# Recognizing a β-sheet surface on the thioesterase YigI

An exposed β-sheet poses a mixed chemical problem. Its hydrophobic side chains offer surface to bury, but its polar and charged groups must be compensated for any water they lose. The site considered here, on the medium/long-chain acyl-CoA thioesterase YigI from Burkholderiales, sets aliphatic and aromatic residues among serines, threonines and several basic side chains. Its partner is a 75-residue minibinder. All structures and binding effects described here are computed, not measured.

Target sequence: MDAVKPQGEGDDEFCLDNPALESIGVRITRWRDDYVELELPLAPNMLNRSRVVHGGTICTLLDAATGYSGLYSAPGEAARHAVTLSLTSNFLSNGTGKLLTAKGMVDRRGRSIFFSRAEVWLDGELLVATGVATMKYLK

Starting binder: MIEFSFTDDDKDEGIARVQSALNELSGDGNPVAVILYDPEDKTYAVRIIPFAGDEEQFNELFGDDDPNVIALKKQ

In silico complex, binder last:
């Protein structure tokens, strides 16, 4: 069921264009100006010895959400890319579960740099981490 | 991360305060203040971020022609 994913007309589907994220199962579920939602179904290789979500997996989603929040392009516009200049994370909680979701939003946008923030949630109920980023658009 | 804002009425004073705050930071490395101007609400938002690059890398990342971005180095 793709109820959270808008249907494209032609080839306007949400594309990460990021082999690393695609290979672990990250998907964009909502994407608009200055805002993105991501999801990642958890696999055993994303858990630590205590069977809770590995901190690196959480950081990967924080980086993706803070980055993609500023990369939405309207249909017909060229895709945009960015690199992370700084990411600060706060790990608030952890647990076991089946799905991570992330919400990213732009706080302030310049032409070449933007500030953004993100949250990562476990099973839609437990806020496990927040992050803030400074991002640089690539030419 | 240090974050604050000021209006464009106070541009020169705001930038000077950011420079002073940046200069007073202790520690290793060369932090950078990134200041973004929003022309619609006429405010500047500031973040001070860590940076370990040299002058060439600084100019590559922050020295372009973006009129809404000001980057300051510790003096």
């Amino acid at each position: 069921m793709d109820a959270v994913k808008p249907q494209g007309e032609g080839d306007d589907e949400f594309c990460l264009d990021n082999p690393a994220l695609e290979s672990i199962g990250v998907r964009i579920t909502r994407w608009r100006d200055d805002y993105v939602e991501l999801e990642l179904p958890l696999a055993p290789n994303m858990l630590n010895r205590s069977r809770v979500v590995h901190g690196g997996t959480i950081c990967t989603l924080l980086d993706a959400a803070t980055g993609y929040s500023g990369l939405y392009s309207a249909p017909g516009e060229a895709a945009r890319h960015a690199v992370t200049l700084s990411l600060t994370s706060n790990f608030l909680s952890n647990g076991t579960g089946k799905l991570l979701t992330a919400k990213g939003m732009v706080d302030r946008r310049g032409r070449s740099i933007f500030f953004s923030r993100a949250e990562v949630w476990l099973d839609g109920e437990l806020l496990v981490a927040t992050g803030v980023a400074t991002m640089k658009y690539l030419k | 991360m240090i974050e604050f804002s000021f209006t464009d009425d106070d541009k020169d004073e705001g930038i000077a305060r950011v420079q002073s705050a940046l200069n007073e930071l202790s520690g290793d490395g060369n932090p950078v203040a990134v200041i973004l101007y929003d022309p619609e609400d006429k405010t500047y938002a500031v973040r001070i971020i860590p940076f370990a690059g040299d002058e060439e890398q600084f100019n590559e990342l922050f020295g372009d022609d973006d009129p809404n971005v000001i980057a300051l180095k510790k003096q």

Each trial modifies the baseline, meaning the best design so far. Target residues are identified as such, and all others belong to the binder.

## Trial 1

Tyr44Met, Ala45Arg and Leu61Phe are made together. Tyr44 only grazes target Arg108, Ala45 rests against target Arg108 and Phe115, and Leu61 touches target Leu85 while making a backbone hydrogen bond to target Lys136.

The combination is predicted to be binding-neutral, and the starting design remains the baseline. Phe61 reproduces the leucine's contacts, while Met44 makes no lasting ones. Arg45 brings a like charge beside target Arg108, which loses its hydrogen bonds with Thr43 but gains a salt bridge with Asp38. These effects may cancel.

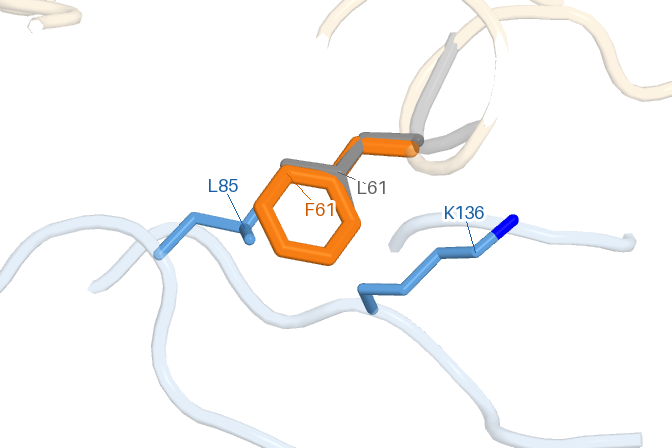
Leu61Phe beside target Leu85 and Lys136, with the old side chain gray, the new one orange and target residues blue. Each close-up shows one of several predicted models, with close polar atoms joined by dashes; the description keeps to bonds found in a majority of the models.

## Trial 2

Ile49Gln puts an amide in place of a hydrocarbon side chain that lies against target Ser86 and Thr134.

With this mutation in strand 3, binding should persist essentially unchanged, so Ile49 stays. The glutamine hydrogen-bonds to target Thr134, which plausibly repays the lost packing.

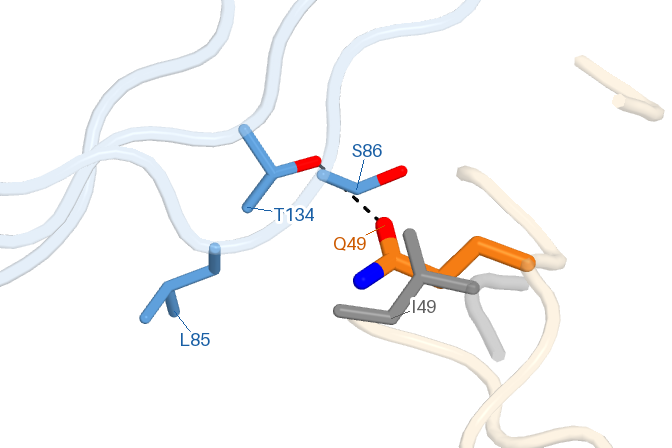
Ile49Gln with target Leu85, Ser86 and Thr134.

## Trial 3

Ala45Tyr enlarges the strand 3 side chain that faces target Arg108 and Phe115.

This variant is predicted to bind better and becomes the baseline. Tyr45 both lies against target Arg108 and hydrogen-bonds to it, although Val34, Leu36 and Asp38 each give up some packing. A broad ring probably covers the long arginine side chain as a methyl group cannot.

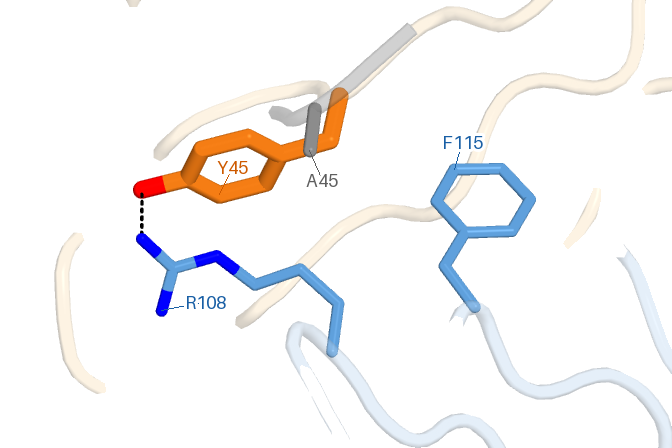
Ala45Tyr with target Arg108 and Phe115.

## Trial 4

Leu36Asn, Asp38Trp and Arg47Tyr alter strands 2 and 3. Leu36 contacts target Arg108, Ile113 and Phe115, and Asp38 pairs with target Arg108. Arg47 forms a salt bridge with target Asp107, touches target Phe115 and hydrogen-bonds to the backbone of target Ala133.

The variant is computed to bind far less tightly than the baseline and is discarded. No reliable binding arrangement emerges, so new contacts cannot be assigned. Removing a hydrophobic contact along with charge pairing is a plausible cause, but the mutations cannot be judged separately.

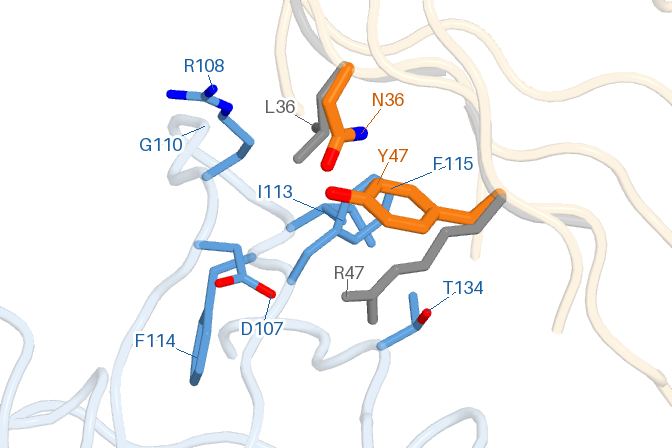
Arg47Tyr and Leu36Asn overlaid on the earlier design's pose, near target Asp107, Arg108, Ile113 and Phe115.

## Trial 5

Leu36Tyr is combined with the loop mutations Asp64Ala and Pro67Arg. Leu36 sits against target Arg108, Ile113 and Phe115, Asp64 forms a salt bridge with target Lys136, and Pro67 brushes target Arg111.

The modelled complex is weaker than that of the baseline, which stands. Tyr36 reaches target Arg109 and Gly110, bonding to the former's backbone, but leaves target Ile113, which Val34 now touches. Ala64 forfeits the salt bridge, and Arg67 puts positive charge near target Arg111. Poorer charge complementarity may contribute, as may the ring at position 36.

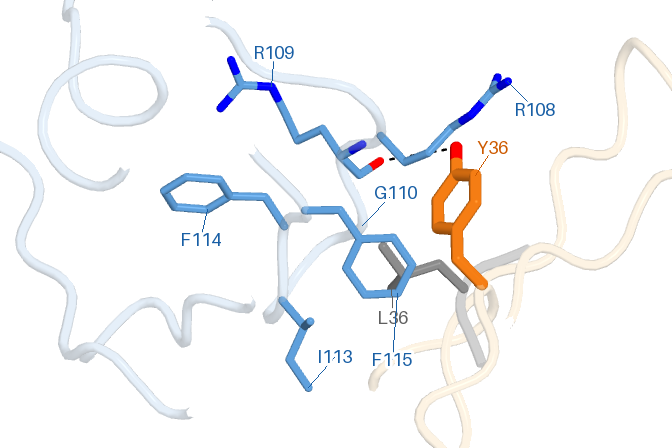
Leu36Tyr with target Arg108, Arg109, Gly110, Ile113 and Phe115.

## Trial 6

Arg47Gln removes a charge from mixed surroundings. The arginine pairs with target Asp107 and contacts target Phe115 and Ala133, but also lies close to target Arg117.

The mutation is a predicted gain for binding and is carried forward. Gln47 stays against target Phe115 and hydrogen-bonds to target Thr134, which Val34 also comes to touch. Relief from repulsion, together with the new hydrogen bond, appears to be worth more than the salt bridge.

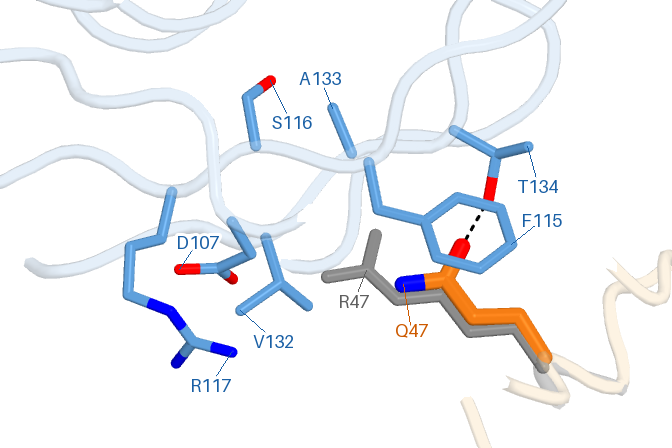
Arg47Gln with target Asp107, Phe115, Arg117, Ala133 and Thr134.

## Trial 7

Leu36Ile is accompanied by Gln57Glu in helix 2 and Gly63Asp in the following loop. Leu36 now touches target Arg108, Arg109, Gly110 and Phe115, whereas the other two have no persistent partner.

When these mutations are applied, binding should strengthen, and all three enter the baseline. Ile36 exchanges target Gly110 for target Ile113 and Phe114, Glu57 stays clear of the interface, and Asp63 skims target Lys139. Val34, Asp64 and Asp66 also gain contacts. The β-branched isoleucine may fit the hydrophobic patch better, and added negative charge may suit the basic site, but neither effect is isolated.

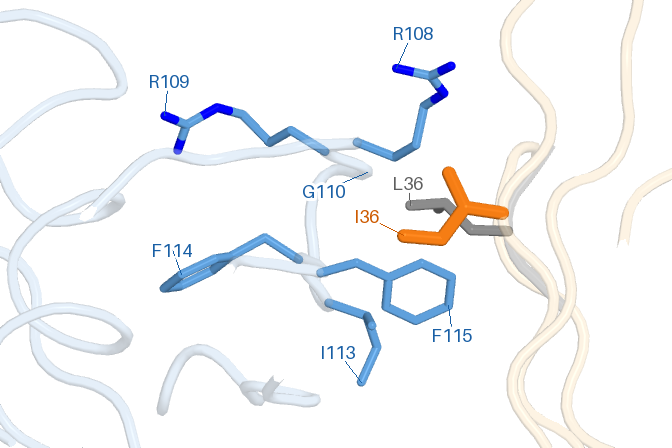
Leu36Ile with target Arg108, Arg109, Ile113, Phe114 and Phe115.

## Trial 8

Ile49His introduces an imidazole where isoleucine meets target Ser86 and Thr134.

This variant is expected to bind much worse, and Ile49 is retained. The binder finds no convincing placement on the target. Since glutamine is tolerated here in the starting design, the rigid ring is a likelier difficulty than polarity alone.

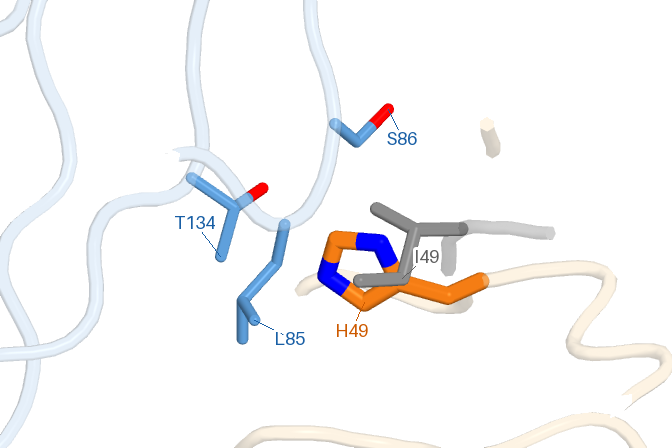
Ile49His superimposed on the earlier design's pose, with target Leu85, Ser86 and Thr134.

## Trial 9

Gln47Met substitutes a thioether for the amide of a residue that touches target Phe115 and hydrogen-bonds to target Thr134.

Predicted binding is far weaker than for the baseline, which is kept. Met47 contacts target Phe115 and Val132 but loses the hydrogen bond. Met1 also leaves target Ala133, and Asp64 loses a salt bridge to target Lys139. Because glutamine and methionine are similar in size, the result suggests that this position needs a well-placed polar group.

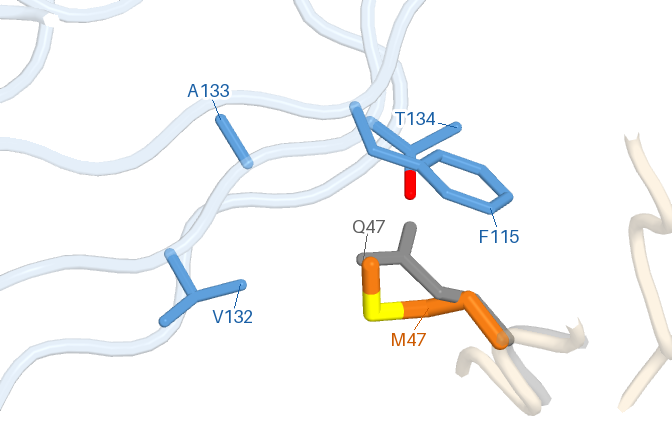
Gln47Met with target Phe115, Val132, Ala133 and Thr134.

## Trial 10

Glu3Ile, Asp38Ser and Asp66Ser each remove a carboxylate. Glu3 pairs with target Arg117, and Asp38 has only marginal contact with target Arg108. Asp66 forms a salt bridge with target Arg111 and hydrogen-bonds to the target loop at Arg111 and Ser112.

The complex is predicted to be much weaker than the baseline's, and the mutations are dropped. Its geometry is too uncertain to interpret. Withdrawing acids from a basic surface is probably costly, though the share of each is unknown.

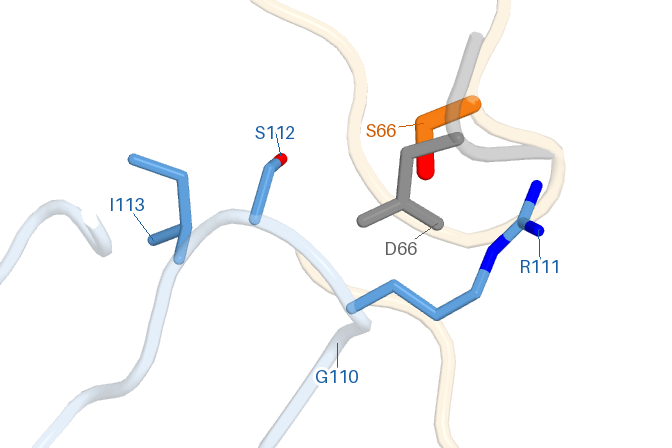
Asp66Ser placed on the earlier design's pose, beside target Gly110, Arg111, Ser112 and Ile113.

## Trial 11

Thr7Val, Asp8Ser and Lys11Tyr span the connection from strand 1 to helix 1. None of the original residues has sustained contact with the target.

The set is a computed gain for binding and joins the baseline. The new residues also lie outside the interface. Elsewhere, Glu3 approaches the like-charged target Asp107 and Val34 leaves target Thr134. These contacts do not explain the improvement.

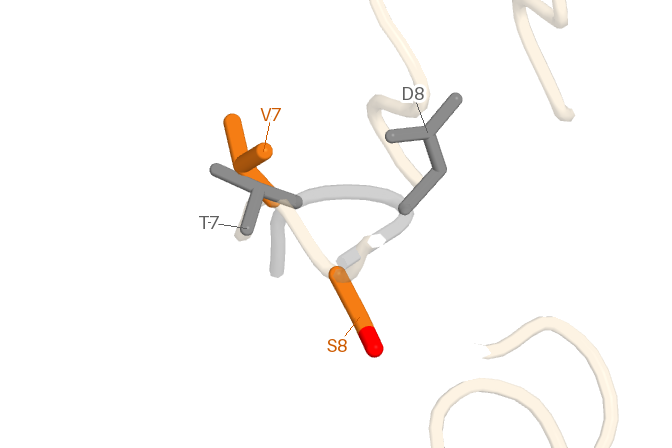
Thr7Val and Asp8Ser, with no target residue near enough to be drawn.

## Trial 12

Val34Ile, Tyr45Gln and Leu61Val all change interface residues. Val34 meets target Ile113 and Phe115, Tyr45 covers target Arg108 and Phe115 and bonds to the arginine, and Leu61 rests on target Leu85 and Lys136.

With these mutations binding should weaken, so none is adopted. Ile34 and Val61 keep their predecessors' partners, while Gln45 keeps the packing partners but loses the hydrogen bond. Position 45 is thus a reasonable suspect, although this trial alone cannot establish that.

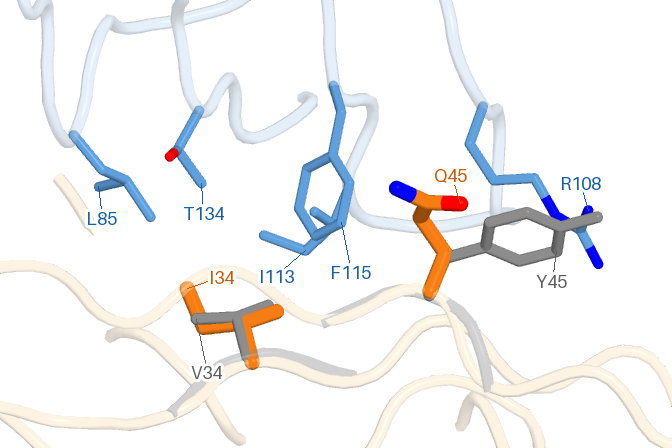
Val34Ile and Tyr45Gln with target Arg108, Ile113 and Phe115.

## Trial 13

Asp66Met changes a loop residue that lies against target Arg111 and hydrogen-bonds to its backbone.

The variant is predicted to bind far worse and is set aside. No dependable bound structure is obtained. Methionine lacks both the charge and the strong hydrogen-bond acceptors of aspartate, which suggests that Asp66 is a polar anchor on the target loop. Its removal could also account for part of the loss in trial 10.

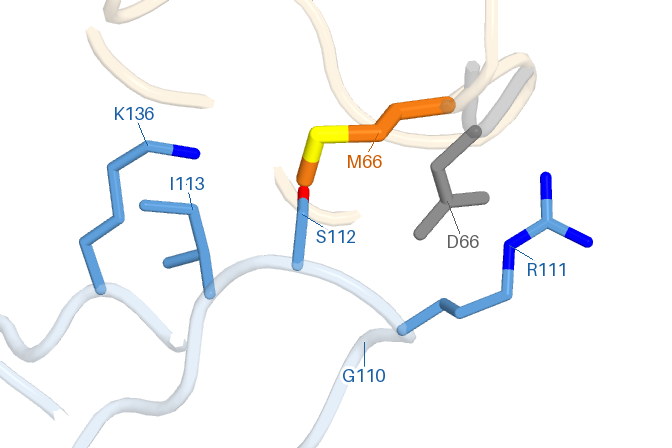
Asp66Met overlaid on the earlier design's pose, near target Arg111, Ser112 and Lys136.

## Trial 14

Tyr45Gln is now made alone, replacing the phenol that spans target Arg108 and Phe115.

The variant is modelled as binding less tightly than the baseline, and Tyr45 stays. Gln45 touches both target residues, but without a ring or the hydrogen bond to the arginine, and probably holds them more loosely. This mutation could therefore explain trial 12, though that does not show its companions there to be harmless.

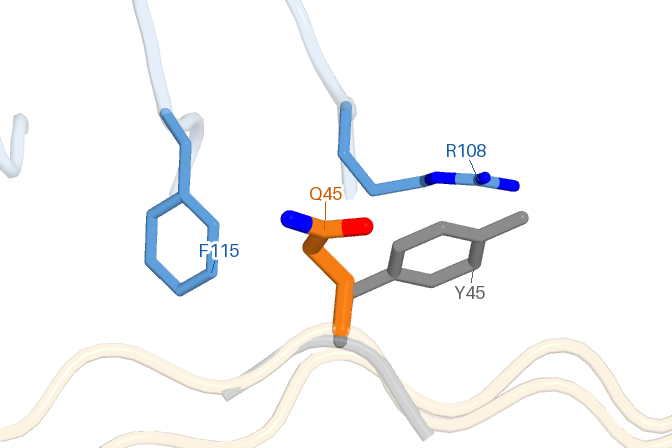
Tyr45Gln with target Arg108 and Phe115.

## Trial 15

Ile36Trp places an indole on strand 2, where isoleucine fits among target Arg108, Arg109, Ile113 and Phe115.

The resulting complex is expected to be far less stable than the baseline's, so Ile36 remains. The binder's position on the target is left unresolved. Excess bulk is the likely cause, in keeping with the loss for the Tyr36 combination in trial 5.

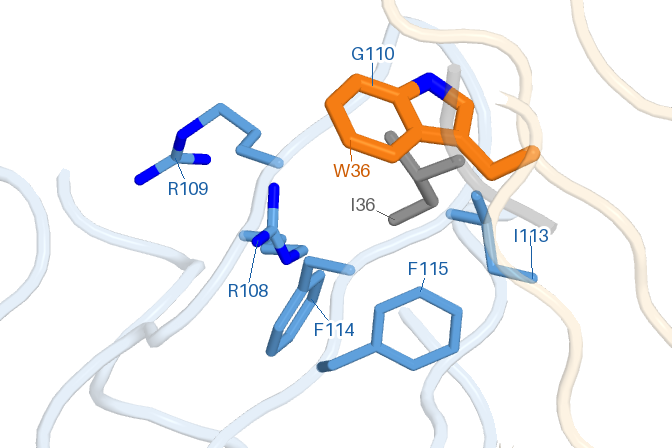
Ile36Trp superimposed on the earlier design's pose, with target Arg108, Arg109, Ile113 and Phe115.

## Trial 16

Pro31Asp, Tyr45Asn and Phe51Tyr are applied together. Pro31 and Phe51 occupy loops without stable target contacts, while Tyr45 engages target Arg108 and Phe115.

The combination is a predicted loss for binding and is not kept. Asn45 touches and hydrogen-bonds to target Arg108 but no longer reaches target Phe115, and the loop residues remain unengaged. A hydrogen bond alone seems not to replace the aromatic surface, although indirect effects of the loop mutations cannot be excluded.

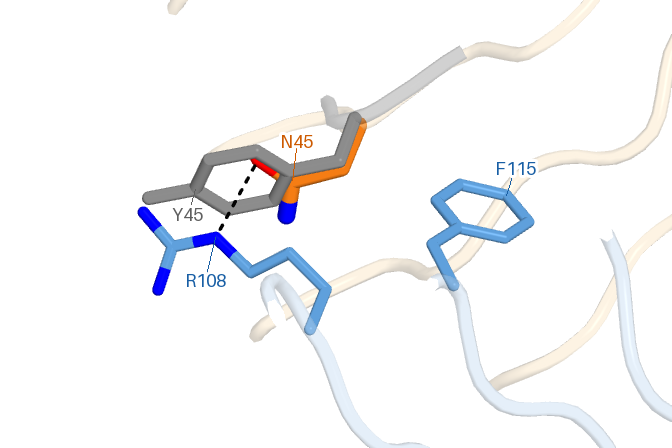
Tyr45Asn with target Arg108 and Phe115.

## Trial 17

Pro50Thr alters the loop after strand 3, where proline makes glancing contact with target Ser86.

When it is applied, binding should weaken, and the baseline is unchanged. Thr50 only brushes target Leu85. Met1 loses its contact with target Ser86 and trades its backbone hydrogen bond to target Thr88 for simple packing, while Val34 gains target Thr134. Proline's rigidity may help to set the binder's orientation.

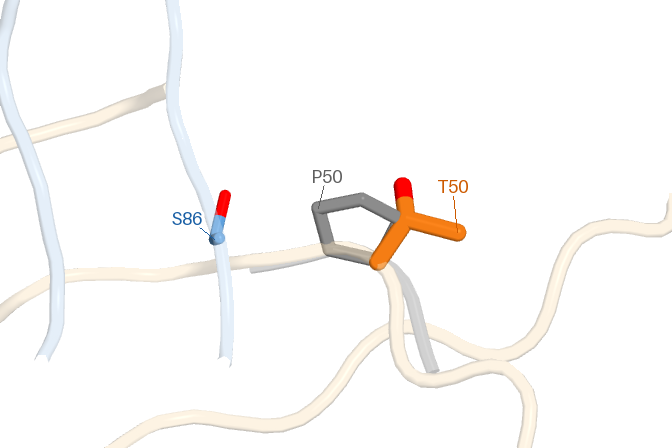
Pro50Thr with target Ser86.

## Trial 18

Met1Val and Glu3Thr are combined with Ile49Phe. Met1 lies on target Ser86, Val132 and Ala133 and makes a backbone hydrogen bond to target Thr88. Glu3 pairs with target Arg117, and Ile49 meets target Ser86 and Thr134.

This variant is computed to bind worse and is rejected. Val1 merely touches target Thr88, and Thr3 loses the salt bridge, while Phe49 extends to target Leu85. The diminished N-terminal contacts, another ring at position 49, or both may be responsible.

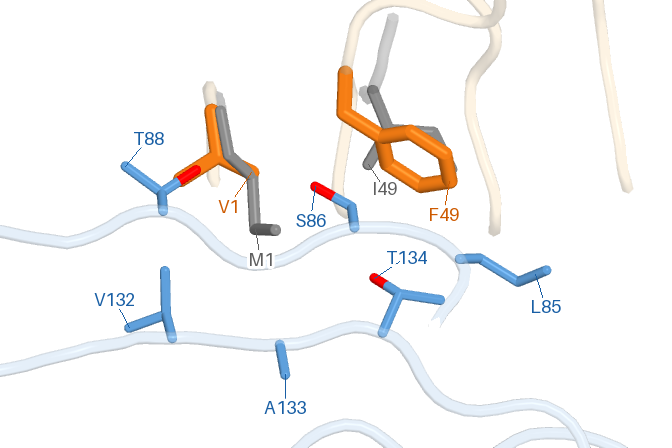
Met1Val and Ile49Phe with target Leu85, Ser86, Thr88, Val132 and Thr134.

## Trial 19

Val34Trp enlarges the strand 2 residue that sits against target Ile113 and Phe115.

The variant is predicted to bind less tightly than the baseline, so Val34 is retained. Trp34 keeps both partners and adds target Leu85 and Thr134. Ile49 also gains target Leu85 and Asp66 a salt bridge to target Arg111, but Phe62 loses its contact with that leucine. The indole may crowd its neighbours, touching more of the target while fitting it less well.

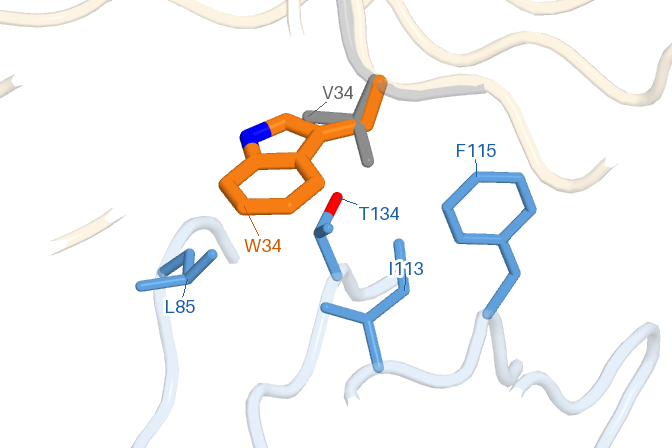
Val34Trp with target Leu85, Ile113, Phe115 and Thr134.

## The final design

The best design is the baseline established in trial 11, which is predicted to bind far better than the starting binder. It carries Thr7Val, Asp8Ser, Lys11Tyr, Leu36Ile, Ala45Tyr, Arg47Gln, Gln57Glu and Gly63Asp.

Final binder: MIEFSFVSDDYDEGIARVQSALNELSGDGNPVAVIIYDPEDKTYYVQIIPFAGDEEEFNELFDDDDPNVIALKKQ

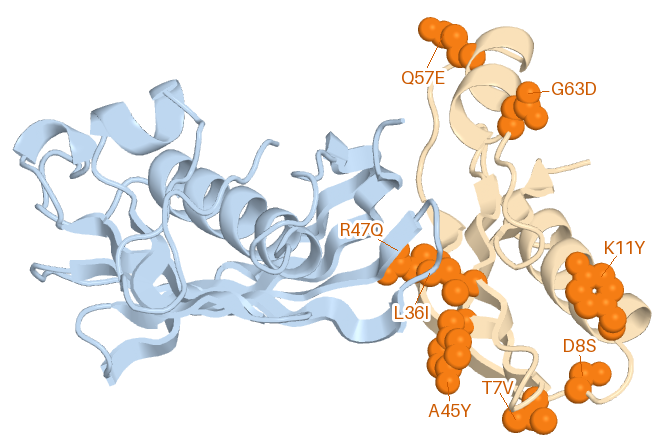
The whole final complex, with the target pale blue, the binder pale orange and the side chains that differ from the start as orange spheres.

## What this target asks of a binder

The predictions favor compact aliphatic side chains over the hydrophobic centre of the site, with Val34 and Ile36 on target Ile113 and Phe115. Val69 adds to this patch, Leu61 and Phe62 cover target Leu85, and Ile49 meets target Ser86 and Thr134. Strand 3 does best with residues that combine packing and hydrogen bonding: a tyrosine at position 45 for target Arg108, and a neutral amide at position 47 for target Phe115 and Thr134.

At the rim, the predictions favor acids facing basic residues. The clearest case is Asp66 at target Arg111, whereas support for Asp64 at target Lys136 and Glu3 at target Arg117 comes only from combined mutations, as does that for Met1. Pro50 is also worth preserving, as is the set Val7, Ser8 and Tyr11, despite little or no direct contact.

The changes to avoid, on the computed evidence, are tryptophan at position 34 or 36, histidine at 49, an amide in place of the ring at 45, and methionine in place of the hydrogen-bonding residues at 47 and 66.